# Edits to a minibinder against a Myxococcia glyoxalase

The target is a glyoxalase from Myxococcia, or possibly one domain of it. The site is a patch formed mostly by strands and rich in aromatic side chains, with charged residues among them. The binder is a helical protein of 93 residues.

Target sequence: MKTPSGPTDWNFLTPQLPVSDIRETQAYYRDVLGFKIAWIWREEYGAVYNGRTEIFFSREEGEIRPVCCFVRVDNADEVLAVYRDRGVKIVEEIASHPYGMREFSIEDNNGHRFRIGHSEGPVESATPGGSG

Starting binder sequence: RPPVEFEEFLRALADEGDAEGAALIFTGEADEPRAQRLLERVGRRLDLTPEEVAEHVRAVQSFARHPVQAPIADLFERDPGAGLQALQELLAQ

Predicted complex (target, then binder):
Amino acid sequence: MKTPSGPTDWNFLTPQLPVSDIRETQAYYRDVLGFKIAWIWREEYGAVYNGRTEIFFSREEGEIRPVCCFVRVDNADEVLAVYRDRGVKIVEEIASHPYGMREFSIEDNNGHRFRIGHSEGPVESATPGGSG
Amino acid sequence: RPPVEFEEFLRALADEGDAEGAALIFTGEADEPRAQRLLERVGRRLDLTPEEVAEHVRAVQSFARHPVQAPIADLFERDPGAGLQALQELLAQ
Repeated sequence: MKTPSGPTDWNFLTPQLPVSDIRETQAYYRDVLGFKIAWIWREEYGAVYNGRTEIFFSREEGEIRPVCCFVRVDNADEVLAVYRDRGVKIVEEIASHPYGMREFSIEDNNGHRFRIGHSEGPVESATPGGSG
Repeated sequence: RPPVEFEEFLRALADEGDAEGAALIFTGEADEPRAQRLLERVGRRLDLTPEEVAEHVRAVQSFARHPVQAPIADLFERDPGAGLQALQELLAQ
């Protein structure tokens, strides 16, 4: 049986985020969010990475339209502790949700948002006293 | 000493004239012996440590995936000489 999505299989996805200044954004991601700088091209494009996650930036004039991405991490509480200590803007406080995710949300220096979370599996009704 | 900027590394890479070595780097096969010999020459020219060279190779591979530059990487895969020429023309802008 042929899959209906044969020629439409995607290999991977790299978000490209509009920013007002490439170098300033790369410095924020490096110094605050813990990324490494990959490259910059003519102050028009740039890239950062963190582990296997890569983000591209494009320089845009005018008002930046923010996007939101979801990020899986090993332990959202540990990431939050580091980011809070570094003064990252927290736009949604950490919580465990009925759908099994423990997550918080941040906003970067251009207004882009990241929901950052880890899975706890099924919560509350099945695991008395302690699933975190 | 001050870090070598990405564009400076890319120019040195292109200036070596090794189209086959450059193609291997742009297409993700930098571990191949020809690519390593090219990187060794570039590293010596720019006075880079092996760690600094590896960081720039990662940067080249990331750069090659960006939509503006991806056609150059596609050329390198099919025709290393055409890929190198396209890179040289890009750098000349």

The target's strands present Q16, W39, W41, Y45, Y49, E54 and F56, while R42 lies in a loop and R23 in a helix. The starting binder meets them with helix 4, the loop that follows it, helix 6 and the N-terminal region through helix 1. Every structure and binding outcome described here is a computational prediction, not a measurement. Each variant is made from the running best, initially the starting design, and is compared with it. All edits are to the binder.

1. The first variant carries I72V in helix 5, and predicted binding is improved. Neither isoleucine nor the slightly smaller valine makes lasting contact with the target. The binder's nearby V68, however, now rests against target W41 in addition to Y45. Removing a methylene group may let the loop bearing V68 settle closer, which would make the effect indirect. This variant becomes the running best.

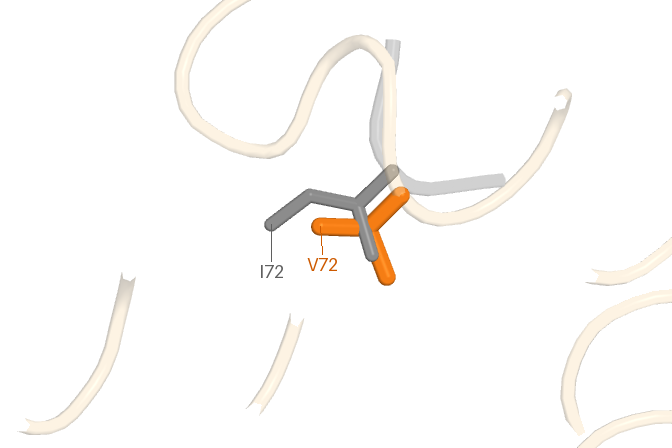
I72V, with no target residue near enough to draw; close-ups show the old side chain in gray, the new one in orange and target residues in blue. Dashes in these pictures mark polar contacts in a single prediction; some don't hold up in repeat predictions, and the text doesn't count them.

2. F63L, in helix 4, is predicted to destabilize the complex greatly. Leucine touches target W39 and W41, as phenylalanine does, but offers them no aromatic ring and less surface. Elsewhere, binder E7 loses contact with W41, and the backbone of binder Q93 loses its hydrogen bond to target R42. A poorer fit against the tryptophans may loosen the neighbouring contacts. F63 is retained.

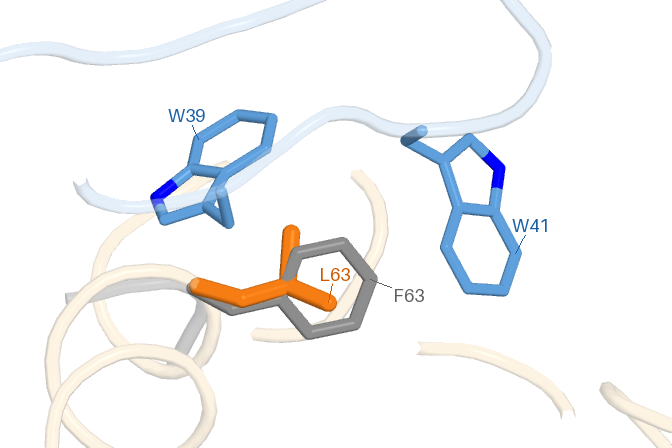
F63L beside target W39 and W41.

3. With D15E in helix 1 and D47E in a loop, predicted binding is essentially unchanged. Each edit lengthens an acidic side chain while keeping its charge, and neither position engages the target before or after. The edits are not carried forward.

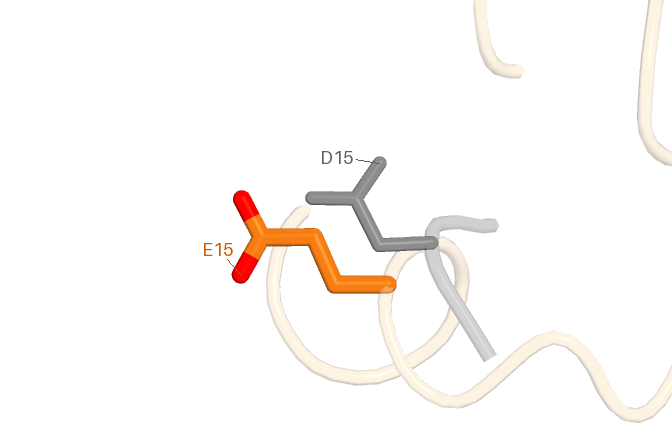
D15E, with no target residue in drawing range.

4. Combining S62T in helix 4 with L91M in helix 6 reduces predicted binding. S62 forms hydrogen bonds with target W39 and E54; threonine keeps the bond to W39 but merely rests against E54. Methionine preserves the contact of L91 with target W41, while the backbone hydrogen bond from this position to target R42 disappears. Binder R58 gains a hydrogen bond to the backbone of target G51, evidently without making up the difference. Either edit could be responsible, and both are dropped.

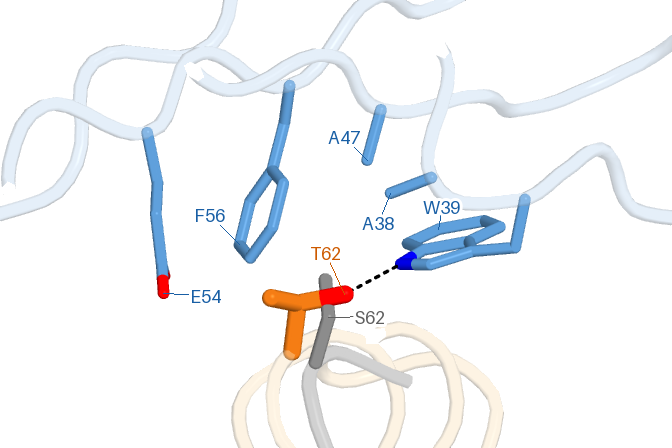
S62T among target A38, W39, A47, E54 and F56.

5. Predicted binding is sharply reduced by L91N. Asparagine keeps the backbone hydrogen bond to target R42, and binder L90 gains one too, but position 91 no longer lies against target W41. A short polar amide is a poor substitute for leucine beside an indole ring, so the loss of nonpolar contact is a likely cause. The running best keeps L91.

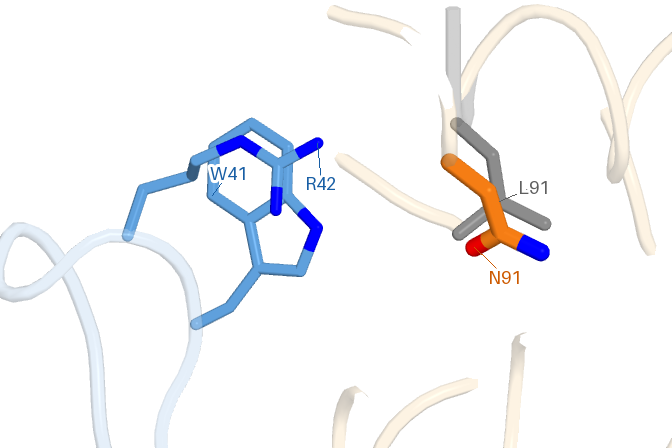
L91N near target W41 and R42.

6. R34A in helix 3 and Q69A in the loop after helix 4 are together predicted to stabilize the complex. Both replace a long polar side chain with a methyl group, and R34A also removes a positive charge. Neither position has a persistent contact with the target in either form, so the contacts do not explain the gain, and it cannot be assigned to one edit. Both join I72V in the running best.

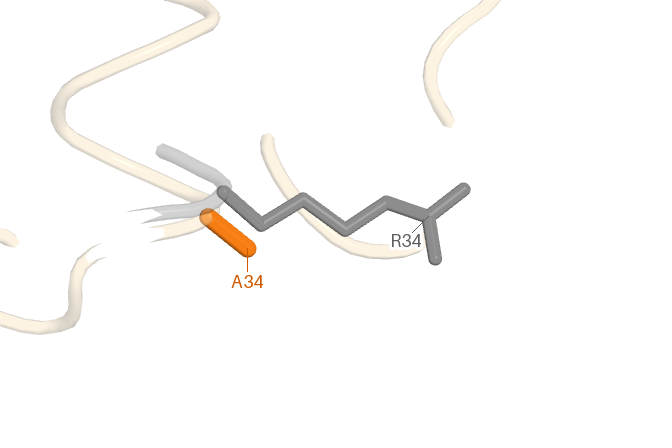
R34A, with no target residue close enough to appear.

7. For V68W, in the loop after helix 4, predicted binding is much reduced. Tryptophan touches the same target residues as valine, W41 and Y45, so no missing contact accounts for the result. One inference is that the space beside these rings suits a compact side chain and cannot comfortably hold an indole. V68 stays.

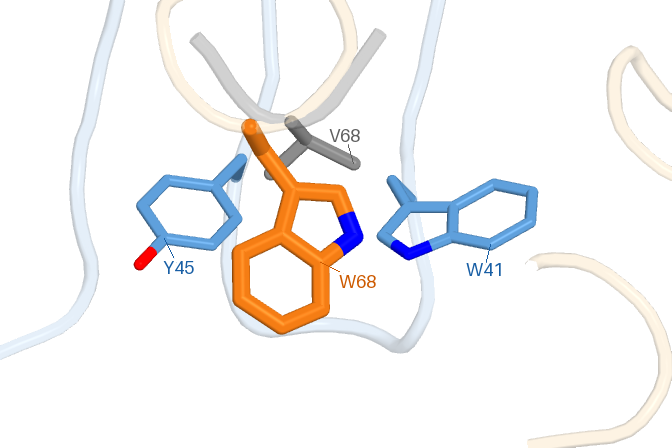
V68W against target W41 and Y45.

8. Q93R, at the binder's C terminus, leaves predicted binding about the same. Both residues form a hydrogen bond to target R42 through the backbone, an interaction that needs no particular side chain. The added positive charge carries no evident penalty here, and the running best is kept as it is.

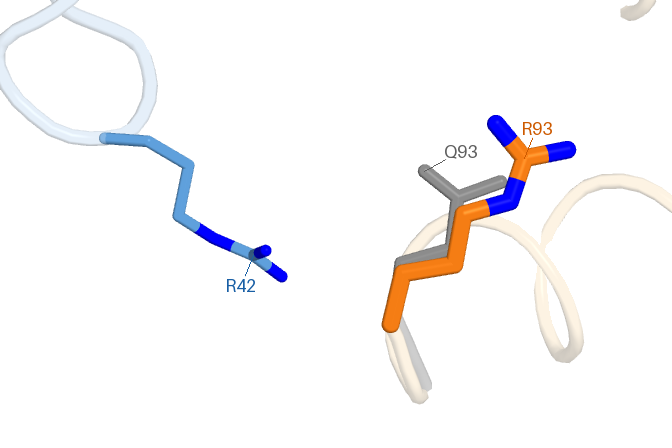
Q93R next to target R42.

9. The next variant pairs H66E, in the loop after helix 4, with L91Y, and is predicted to destabilize the complex severely. H66 forms a hydrogen bond with target Q16 and nestles among W39, Y45 and F56. Glutamate still reaches W39 and Y45 but loses Q16 and F56, and it brings a negative charge into aromatic surroundings. Tyrosine at 91 keeps both the W41 contact and the backbone bond to R42. Elsewhere, binder V68 parts from target Y45, and binder R11 moves away from target R42. The losses at position 66 are a plausible cause, but this variant cannot separate the edits. Neither is kept.

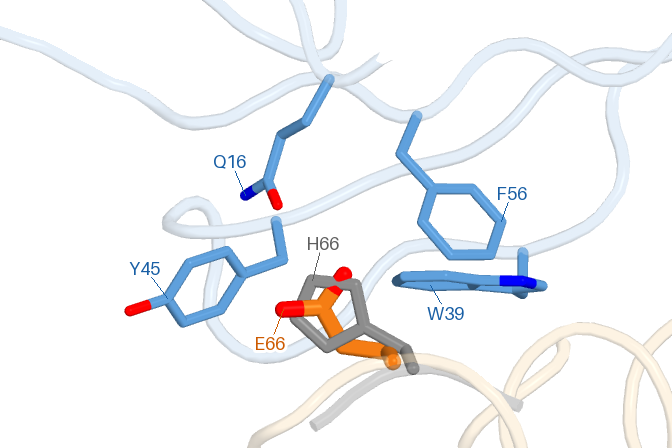
H66E amid target Q16, W39, Y45 and F56.

10. Predicted binding is effectively unchanged with F63W. The larger ring system contacts target W39 and W41 just as phenylalanine does, and binder L90 gains a backbone hydrogen bond to target R42. Set beside the leucine result, this suggests that the position needs a large aromatic surface and accepts either ring. With no clear advantage to tryptophan, F63 remains.

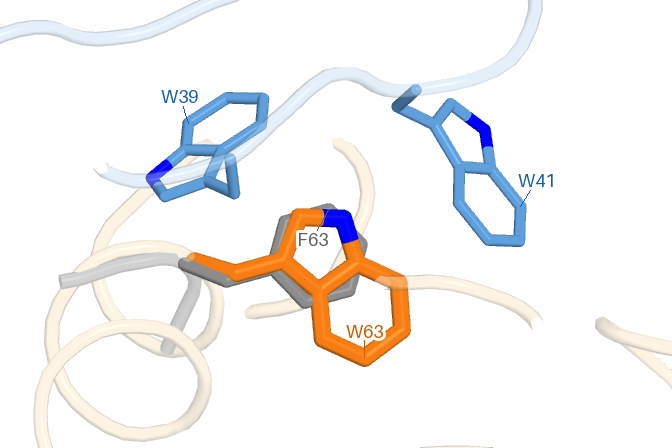
F63W alongside target W39 and W41.

11. E7D and R11E, both in helix 1, together reduce predicted binding. E7 lies against target W41 and R42 and forms a salt bridge with R42, whereas the shorter aspartate only grazes R42. R11 places a positive charge near that same arginine. Glutamate at 11 removes this potential repulsion but finds no lasting partner. The lost reach at position 7 may outweigh any electrostatic relief, although neither edit is isolated here. Both are discarded.

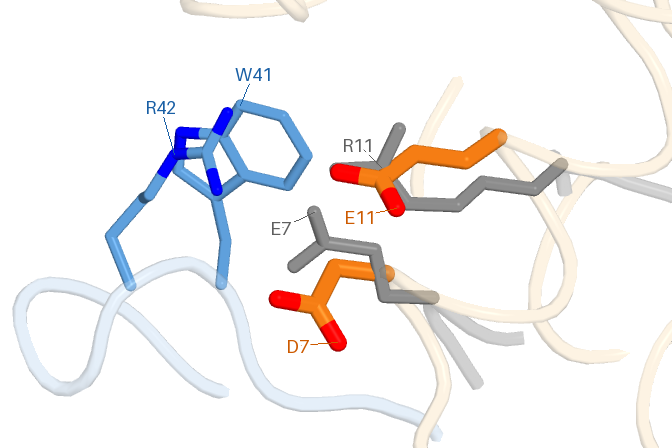
E7D and R11E with target W41 and R42.

12. L91A is predicted to destabilize the complex. Like asparagine, alanine retains the backbone hydrogen bond to target R42 and loses the contact with target W41. Because alanine introduces no polar group, the result suggests that the nonpolar surface of leucine matters in its own right. L91 is again retained.

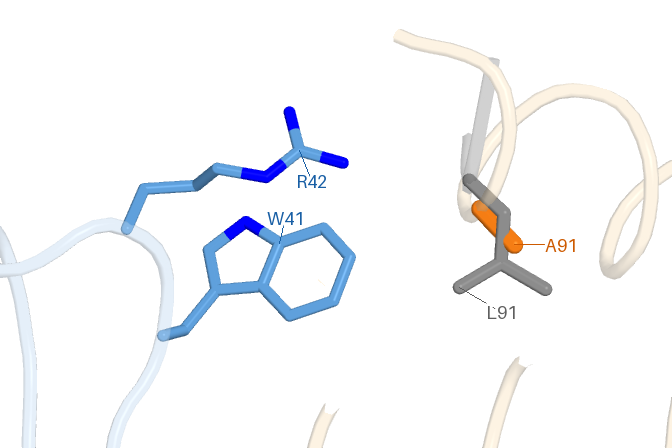
L91A near target W41 and R42.

13. Reversing a charge in helix 1 with E7R reduces predicted binding. Arginine still lies along target W41, but the salt bridge with target R42 gives way to two positive groups in close proximity. Binder R11 moves away from R42, and the backbone hydrogen bond to R42 shifts from binder L91 to L90. Together with the aspartate variant, this points to a need for both the charge and the length of glutamate. E7 stays in place.

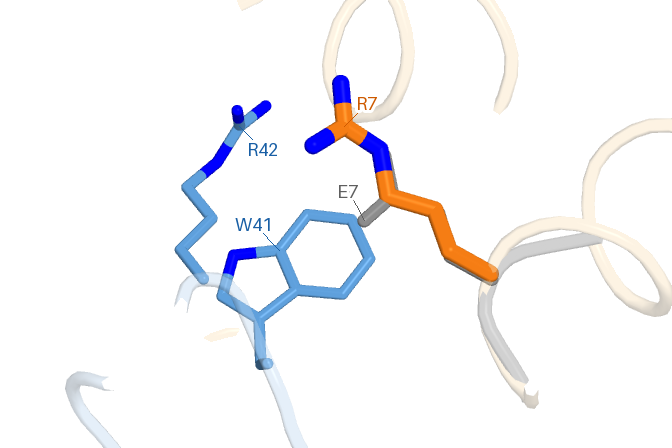
E7R facing target W41 and R42.

14. F63L is tried again, now with R34A and Q69A present, and predicted binding is reduced, though less steeply than before. Leucine still contacts target W39 and W41, and this time no contacts are lost elsewhere. That a penalty persists supports the inference that the aromatic ring itself fits the tryptophans better. The edit is not adopted.

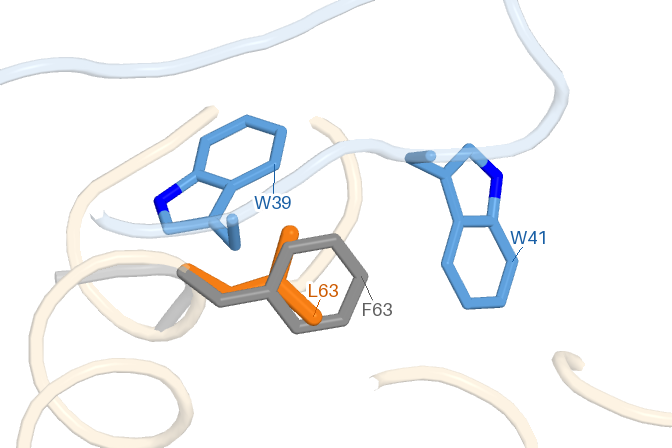
F63L with target W39 and W41.

15. With Q93L at the C terminus, predicted binding is about unchanged. The backbone hydrogen bond to target R42 persists. Polar, charged and nonpolar side chains have now given similar results here, as expected for a residue that engages the target through its main chain. Q93 is kept.

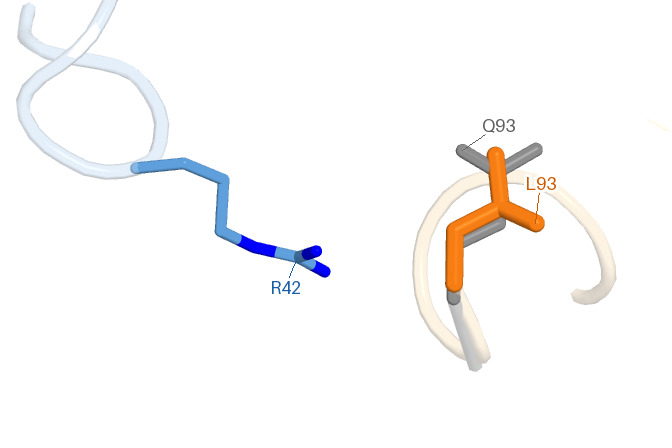
Q93L next to target R42.

16. A59G, in helix 4, improves predicted binding. Alanine and glycine both make only glancing contact with target A38 and W39, but the adjacent binder residue R58 gains a salt bridge with target E54. Glycine usually costs a helix some stability. Here, removing the methyl group may let the helix sit closer to the strands and bring the charged pair together. The edit enters the running best.

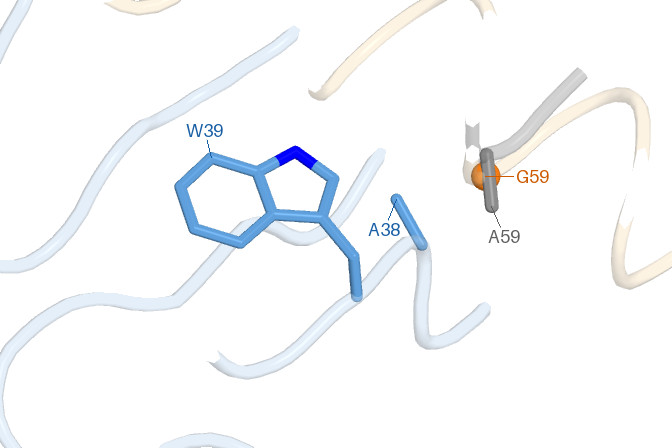
A59G opposite target A38 and W39.

17. L91Y, this time alone, is predicted to destabilize the complex strongly. Tyrosine still contacts target W41, but its backbone no longer bonds to target R42. Binder E7 loses both its W41 contact and its salt bridge with R42, and binder R11 also withdraws from R42. A new salt bridge between binder E55 and target K36 does not compensate. The bulky ring may crowd the region where helices 1 and 6 meet the target, and it may also have contributed to the result in variant 9. L91 is retained.

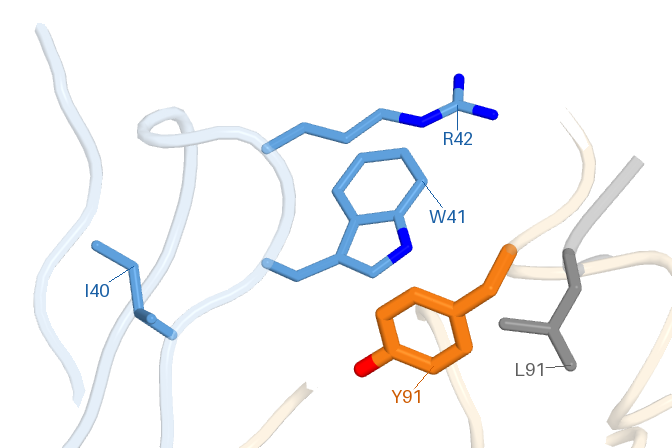
L91Y near target I40, W41 and R42.

The best design overall is variant 16, which carries R34A, A59G, Q69A and I72V. Its predicted binding is greatly improved over the starting design, and its interface is modelled with confidence. None of the four edits adds a direct contact of its own, so the gains appear to be indirect.

Final binder sequence: RPPVEFEEFLRALADEGDAEGAALIFTGEADEPAAQRLLERVGRRLDLTPEEVAEHVRGVQSFARHPVAAPVADLFERDPGAGLQALQELLAQ

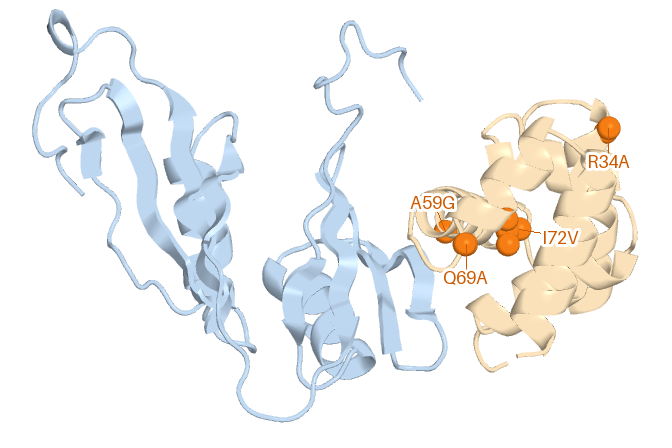
The final complex, with the target in pale blue, the binder in pale orange and the side chains that differ from the start as orange spheres.

The predictions favor a binder that covers target W39 and W41 with closely fitted nonpolar side chains. Binder position 63 spans both and prefers an aromatic residue, phenylalanine or tryptophan, over leucine. Position 91 does best with leucine against W41, and position 68 with a compact valine against W41 and Y45. Binder F6 adds cover on W39, and L10 and L90 on W41, although these positions were not varied.

Around this core, the predictions favor glutamate at binder position 7, long enough to pair with target R42. Serine at 62, bonded to target W39 and E54, and histidine at 66, bonded to target Q16 among the aromatic rings, are worth preserving, though each was changed only alongside another edit. The final model also pairs binder R58 and R65 with target E54, and binder E5 with target R23. Glycine is preferred to alanine at 59, while the side chain at 93 matters little.

The predictions weigh against a positive charge at binder position 7, leucine at 63, tryptophan at 68, and small, polar or bulky aromatic replacements at 91. Keeping a contact is not sufficient on this target, since size and shape appear to matter even when a new side chain touches the same rings.